Interviewer: The target is UDP-2,3-diacylglucosamine diphosphatase from the Bacteroidota/Chlorobiota group.

Target sequence: MHIFFSDAHLGLGSREASREREHHVVRFLEEVGSQNPESIWIVGDLFDYWFEYRTVIPRQFVRTLGAIAQLSDAGIPIEYVIGNHDFGHRDFFESELGVRLHQDDVERELAGRRVLISHGDGKVLNDTGYLILKKVLRAKISNALWRWLHPDIGIGVAARASRKSRDHTTKKHYGGERPGEGDGLERFARQKVEEEGFDLVVMGHNHRPAVVEFDRGAYVNLGNWMGERRTYLELDQQHVELKEFK

Starting minibinder: PSRKTLEAFRAHAARSVAALKRGVAITEEQAGGRPSDYQLNLIDDYNLYIEIFKEQYEIVKRELEKLDQ

Folding the sequences together gives this model.
């Protein structure tokens, strides 16, 4: 059995809201870990920000890091596909937590299926806007500037920006799915299934939980953990099931 | 860091804000007034990093002012 979740965005919102969300993430990790899964997949944006220095990490997520460490120490493989909010990963998850980090999409055979695992950012065709974001964030000087800042300042900047940057109007515009309006991730997934022979495509990023069956294969979007529904994928030989964690 | 390094940091932070604002504008134009959830999330990402680079700009500016006395 393989477990997938994404887009918890720890650090987003008030301290109280983020701490409550972290509590749910920790309980989830403990519960699925007790089932001794074959693997656990973090499909990006576990954090709303993650920046590490050579010897320093953000301290406020210690409960989540502890839960991950205990699962890894118990021999459960944990894999992490980096999203567009947690670009600041270096080596901490691999060296100290035993988590395998992936900078790019992952192709894996899981439960007898050929699975493509992607956070989903930049997968919409002609996404010129995403290319600008990627170029800025990956610039060598961006990283040098970040590392020059004292950790209390640099991490503090990220935390304040996370609290300030959310446009209430942007979220208010349309919180639900709109019939007849695809977002391009389903099209990307369909092409992967139909043209490249994948049996399953697992993505996050758009925060909209979904299971979409094609003539051959399926697409699952993991949704998010910021709202009322906390969704995750459970995959085994018989089932592809998007579940809610209560 | 040297004055030259701090000047490069300040310029980069400013250029990054400008570039990211162009990314917002491109995304909004592509949306035509009806952004998808994907586009809304991308705009949120842009706004996050715009705020980060704005604050970095101000921090670097203050360090340069200390060098000027």
């Amino acid at each position: 059995m393989h477990i997938f979740f994404s887009d918890a965005h720890l650090g987003l919102g008030s301290r109280e809201a983020s701490r409550e969300r972290e509590h749910h993430v920790v309980r989830f990790l403990e519960e699925v870990g007790s089932q001794n899964p074959e693997s656990i997949w973090i499909v990006g944006d576990l954090f709303d920000y993650w920046f590490e220095y050579r010897t320093v990490i953000p301290r406020q997520f210690v409960r989540t890091l502890g839960a991950i460490a205990q699962l890894s120490d118990a021999g459960i493989p944990i894999e992490y596909v980096i999203g567009n909010h947690d670009f600041g990963h270096r080596d901490f998850f691999e060296s100290e937590l035993g988590v395998r980090l992936h900078q790019d999409d992952v192709e894996r055979e899981l439960a007898g299926r050929r699975v493509l695992i992607s956070h989903g950012d930049g997968k919409v065709l002609n996404d010129t806007g995403y290319l600008i974001l990627k170029k800025v964030l990956r610039a060598k000087i961006s990283n040098a500037l970040w590392r020059w800042l004292h950790p209390d300042i640099g991490i503090g900047v990220a935390a304040r920006a996370s609290r300030k940057s959310r446009d209430h109007t942007t979220k208010k515009h349309y919180g639900g799915e709109r019939p007849g309006e695809g977002d391009g991730l389903e099209r990307f997934a369909r092409q992967k299934v139909e043209e490249e022979g994948f049996d399953l495509v697992v993505m996050g990023h758009n925060h909209r939980p979904a299971v979409v069956e094609f003539d051959r294969g399926a697409y699952v979007n993991l949704g998010n953990w910021m709202g009322e529904r906390r969704t995750y994928l459970e995959l085994d030989q018989q089932h592809v099931e998007l579940k809610e964690f209560k | 860091p040297s004055r030259k390094t701090l000047e490069a940091f300040r310029a980069h932070a400013a250029r990054s804000v400008a570039a990211l604002k162009r990314g917002v504008a491109i995304t909004e134009e592509q949306a035509g007034g009806r952004p998808s959830d994907y586009q809304l999330n991308l705009i949120d990402d842009y706004n996050l990093y715009i705020e980060i680079f704005k604050e970095q700009y101000e921090i670097v500016k203050r360090e340069l002012e200390k060098l000027d006395q």

Designer: All structures and binding changes here reflect a model's prediction of each variant's interface, not measurements.

Interviewer: What do L to S at position 6 and L to H at position 20 do to the binder?

Designer: They bring a large predicted loss. In helix 1, S6 loses leucine's contact with target W148, while H20 keeps target V136 but loses L133. Polar side chains probably suit these greasy surfaces poorly.

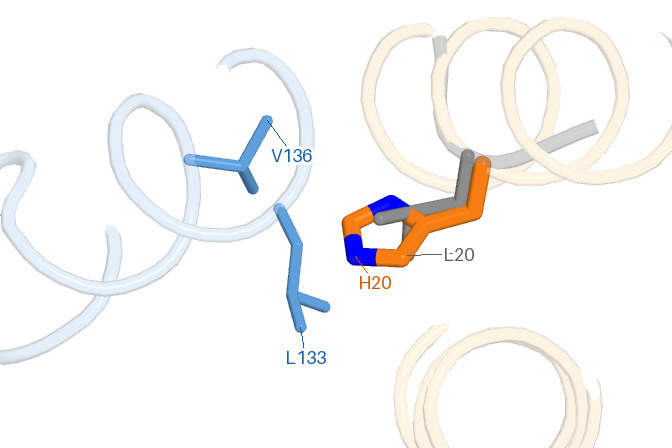
L to H at position 20 near target L133 and V136, with the old side chain gray, the new orange and target residues blue. Each close-up shows one of several predicted models, with close polar atoms joined by dashes; the text counts only contacts that most of the models share.

Interviewer: What about Y to L at position 49 and I to L at position 52, in helix 2?

Designer: Predicted binding is weaker. L49 adds target F87 but cannot hydrogen bond to the target's N84 backbone. L52 loses target A158 and A161, so side-chain shape may matter there.

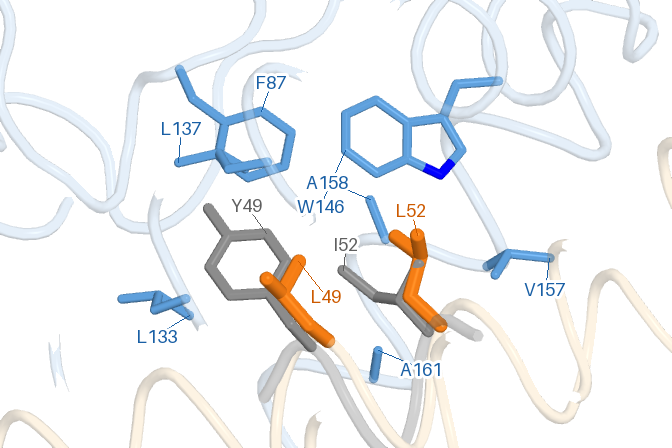
Y to L at position 49 and I to L at position 52, with target F87, L133, W146 and V157.

Interviewer: And P to Y at position 1, Y to H at position 38 and Q to I at position 56?

Designer: The predicted effect is negative. Y1 still meets target W148, and I56 adds target W146. H38 loses tyrosine's hydrogen bonds to target D127 and the G122 backbone, plausibly the main cost.

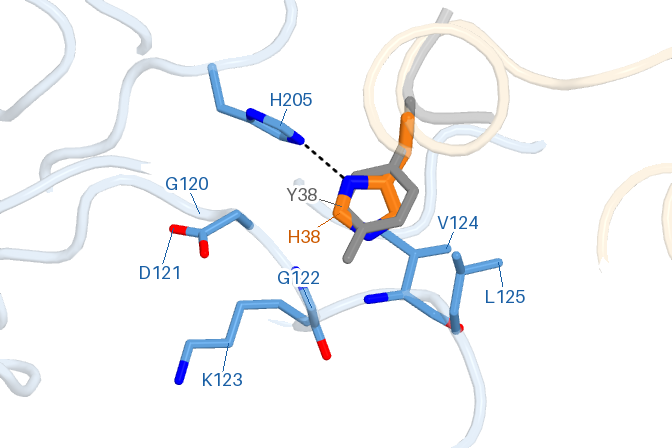
Y to H at position 38, with target G122, V124 and H205.

Interviewer: Suppose we combine F to L at position 9, L to N at position 40 and L to R at position 42?

Designer: That is predicted to destabilize the complex greatly. R42 gains a salt bridge to target D127, but L9 gives up target I141 and A144, and N40 leaves target T170. The lost packing may outweigh the charge pairing.

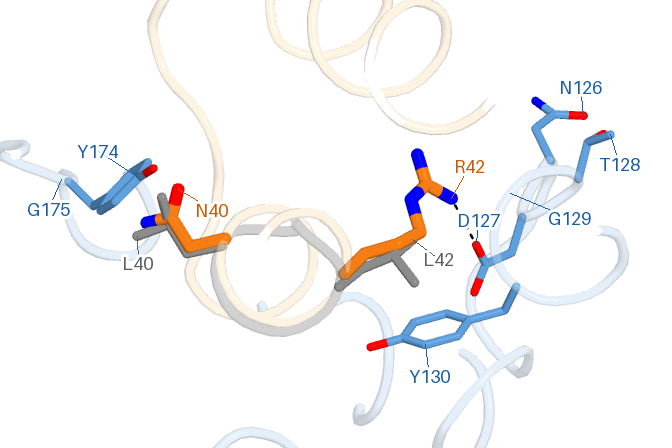
L to R at position 42 and L to N at position 40, with target D127, Y130 and Y174.

Interviewer: How about A to F at position 19, L to N at position 40 and Y to W at position 49?

Designer: It is a predicted loss. F19 settles against target V136, but N40 again loses target T170. W49 retains the hydrophobic neighbours without the hydrogen bond to target N84.

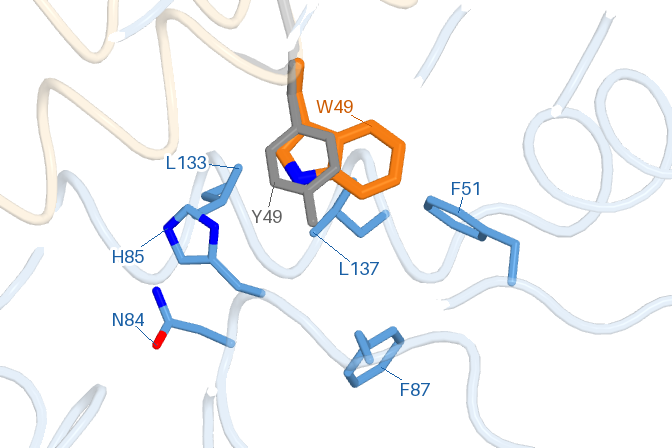
Y to W at position 49, with target N84, L133 and L137.

Interviewer: What follows from D to E at position 37, D to Y at position 44 and E to S at position 63?

Designer: Predicted binding is essentially unchanged, so the start remains the current lead. Salt bridges to target R208 and R166 disappear, perhaps offset by Y44 lying against target H85 and hydrogen bonding to target D48. S63 still touches target W148.

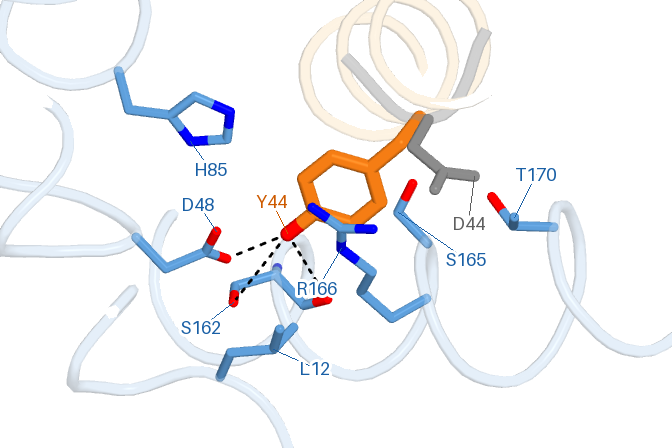
D to Y at position 44, with target D48, H85 and R166.

Interviewer: And R to G at position 34 with L to E at position 48?

Designer: The pair is predicted to weaken binding. Loop position 34 loses only a glancing contact with target E181. E48 keeps target A161 and S162 and adds S165, so the contacts explain little, though burying a charge could be costly.

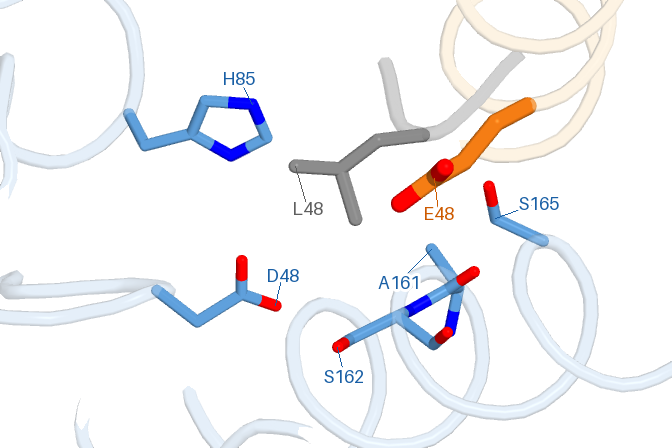
L to E at position 48, with target A161, S162 and S165.

Interviewer: What of L to A at position 20, E to Y at position 51 and I to V at position 52?

Designer: This variant is predicted to destabilize the complex. Y51 gains target K164 and S165, but A20 hardly reaches target L133, and V52 loses target A158. The shorter side chains probably leave hydrophobic surface uncovered.

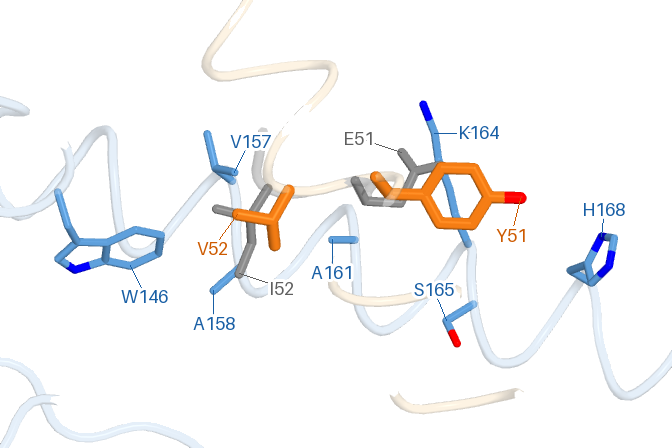
I to V at position 52 and E to Y at position 51, with target W146, A158 and K164.

Interviewer: How do Y to Q at position 38 and Y to R at position 49 fare?

Designer: Predicted binding is weaker. Q38 loses the hydrogen bonds to target G122 and D127. R49 preserves the bond to target N84 but puts a charge beside target L133 and L137. Either mutation could be responsible.

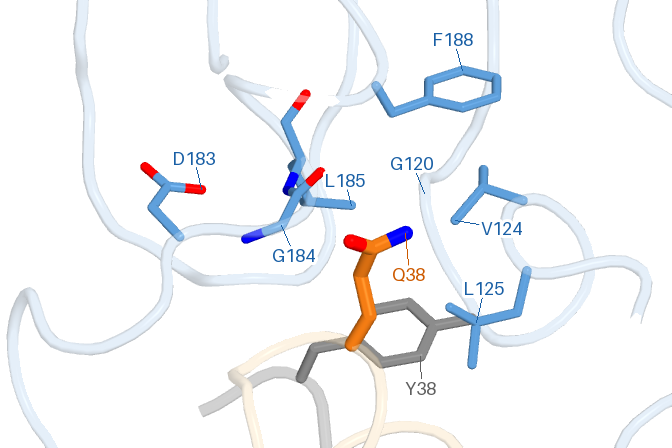
Y to Q at position 38, with target V124, G184 and L185.

Interviewer: And N to K at position 41 with D to A at position 44?

Designer: The predicted effect is about neutral, and neither is kept. K41 trades hydrogen bonds to the target's H205 and N206 backbone for bonding to its H85. A44 drops the salt bridge to target R166, which again looks dispensable.

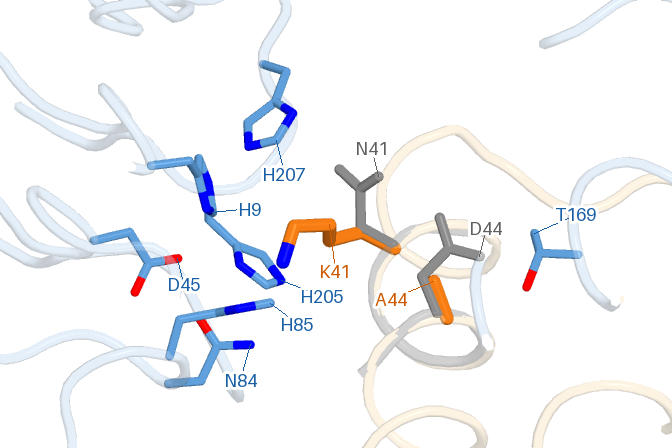
N to K at position 41 and D to A at position 44, with target H85, T169 and H205.

Interviewer: What about D to M at position 44, L to F at position 48 and Q to D at position 56?

Designer: They are predicted to strengthen binding, making this variant the current lead. M44 rests against target R166 and T169, F48 extends to target A158, and D56 hydrogen bonds to target W146. Fuller packing may help, but no mutation is tested alone.

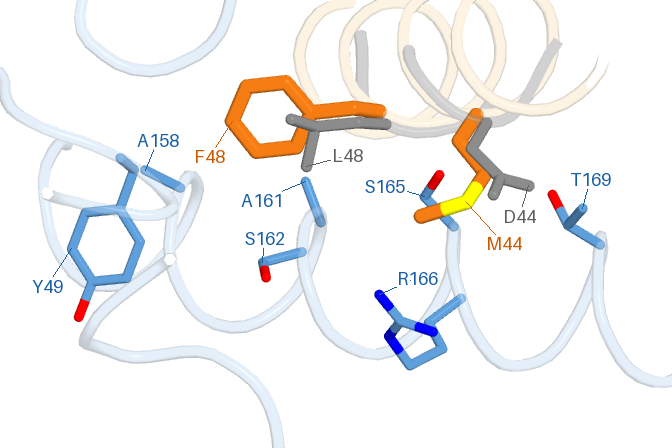
L to F at position 48 and D to M at position 44, with target A158, S162, R166 and T169.

Interviewer: On that background, what do T to N at position 27, L to V at position 40 and E to D at position 51 do?

Designer: Predicted binding holds about steady, and the current lead stays. N27 only grazes the target, V40 loses target Y174 and R178, and D51 keeps target A161 and K164. These positions seem tolerant.

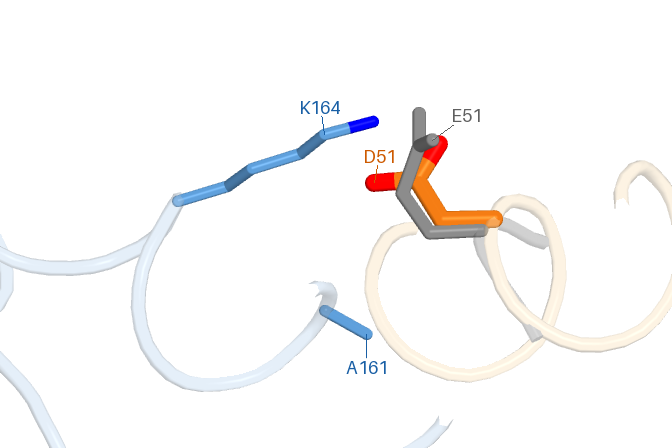
E to D at position 51, with target A161 and K164.

Interviewer: And S to T at position 36, Y to L at position 46 and D to Q at position 56?

Designer: That is a predicted gain, and all three carry forward. In the loop, T36 reaches target D183. L46 keeps target L133 without tyrosine's hydrogen bond to target G129. The restored Q56 exchanges bonding to target W146 for contact with L149. Their separate contributions are unclear.

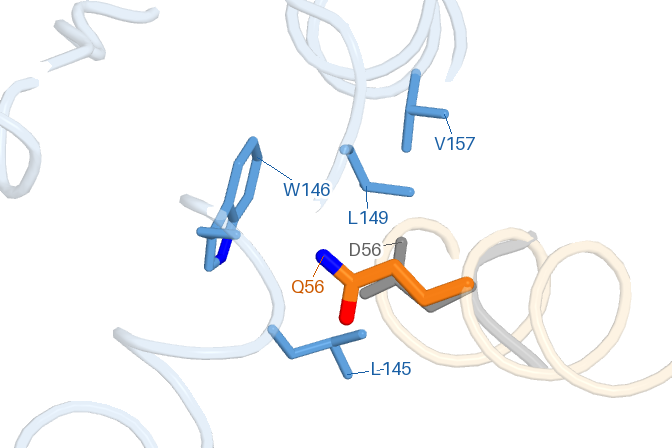
D to Q at position 56, with target L145, W146 and L149.

Interviewer: What happens with M to D at position 44 and Y to F at position 49?

Designer: They are predicted to stabilize the complex, giving a new current lead. D44 hydrogen bonds to target T169. F49 loses the bond to target N84 but adds F87 alongside L133 and L137, suggesting that a plain aromatic ring suits this hydrophobic patch of the target.

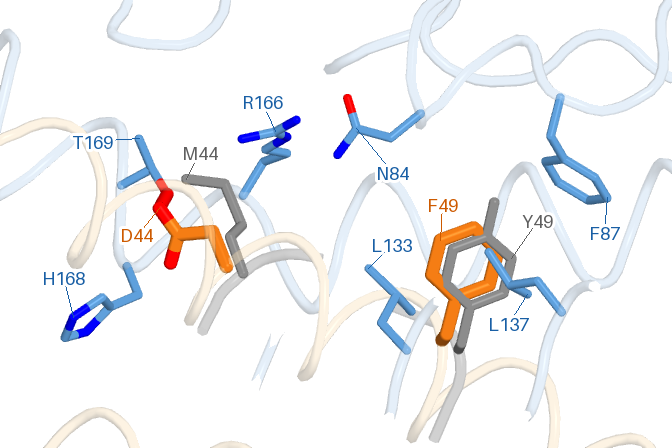
Y to F at position 49 and M to D at position 44, with target N84, F87, L133 and T169.

Interviewer: And F to N at position 9 with F to V at position 48?

Designer: Predicted binding is far weaker. N9 loses target I141, A144 and W148, while V48 loses target H85 and S162. The smaller side chains probably cannot fill the space the rings occupy.

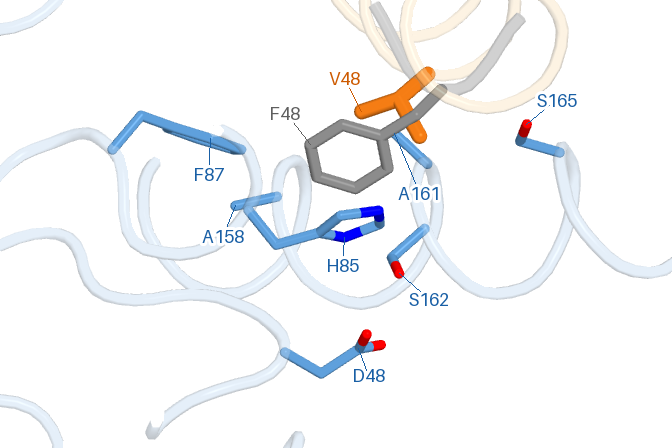
F to V at position 48, with target H85, A161 and S162.

Interviewer: Which design comes out best overall?

Designer: The current lead, with far stronger predicted binding than the start. It carries S to T at position 36, Y to L at position 46, L to F at position 48 and Y to F at position 49.

Its sequence is: PSRKTLEAFRAHAARSVAALKRGVAITEEQAGGRPTDYQLNLIDDLNFFIEIFKEQYEIVKRELEKLDQ

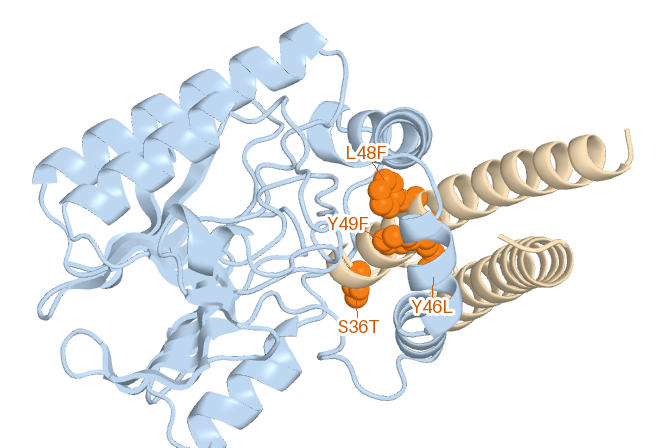
The final complex, with the target pale blue, the binder pale orange and side chains that differ from the start as orange spheres.

Interviewer: So what does this target want from a binder?

Designer: The predictions favor well-fitted hydrophobic side chains, although grouped mutations make each position's role an inference. Binder F9 covers target I141, L145 and W148, while binder L20, L46 and F49 surround target L133. Binder F48 and I52 lie along the target helix around A161.

They also favor a polar anchor, with binder Y38 hydrogen bonding to target G122 and D127, whereas binder position 44 accepts varied chemistry. They disfavor variants that shrink binder F9, F48 or I52, replace Y38, make positions 6 and 20 polar, or put charge at 48 or 49.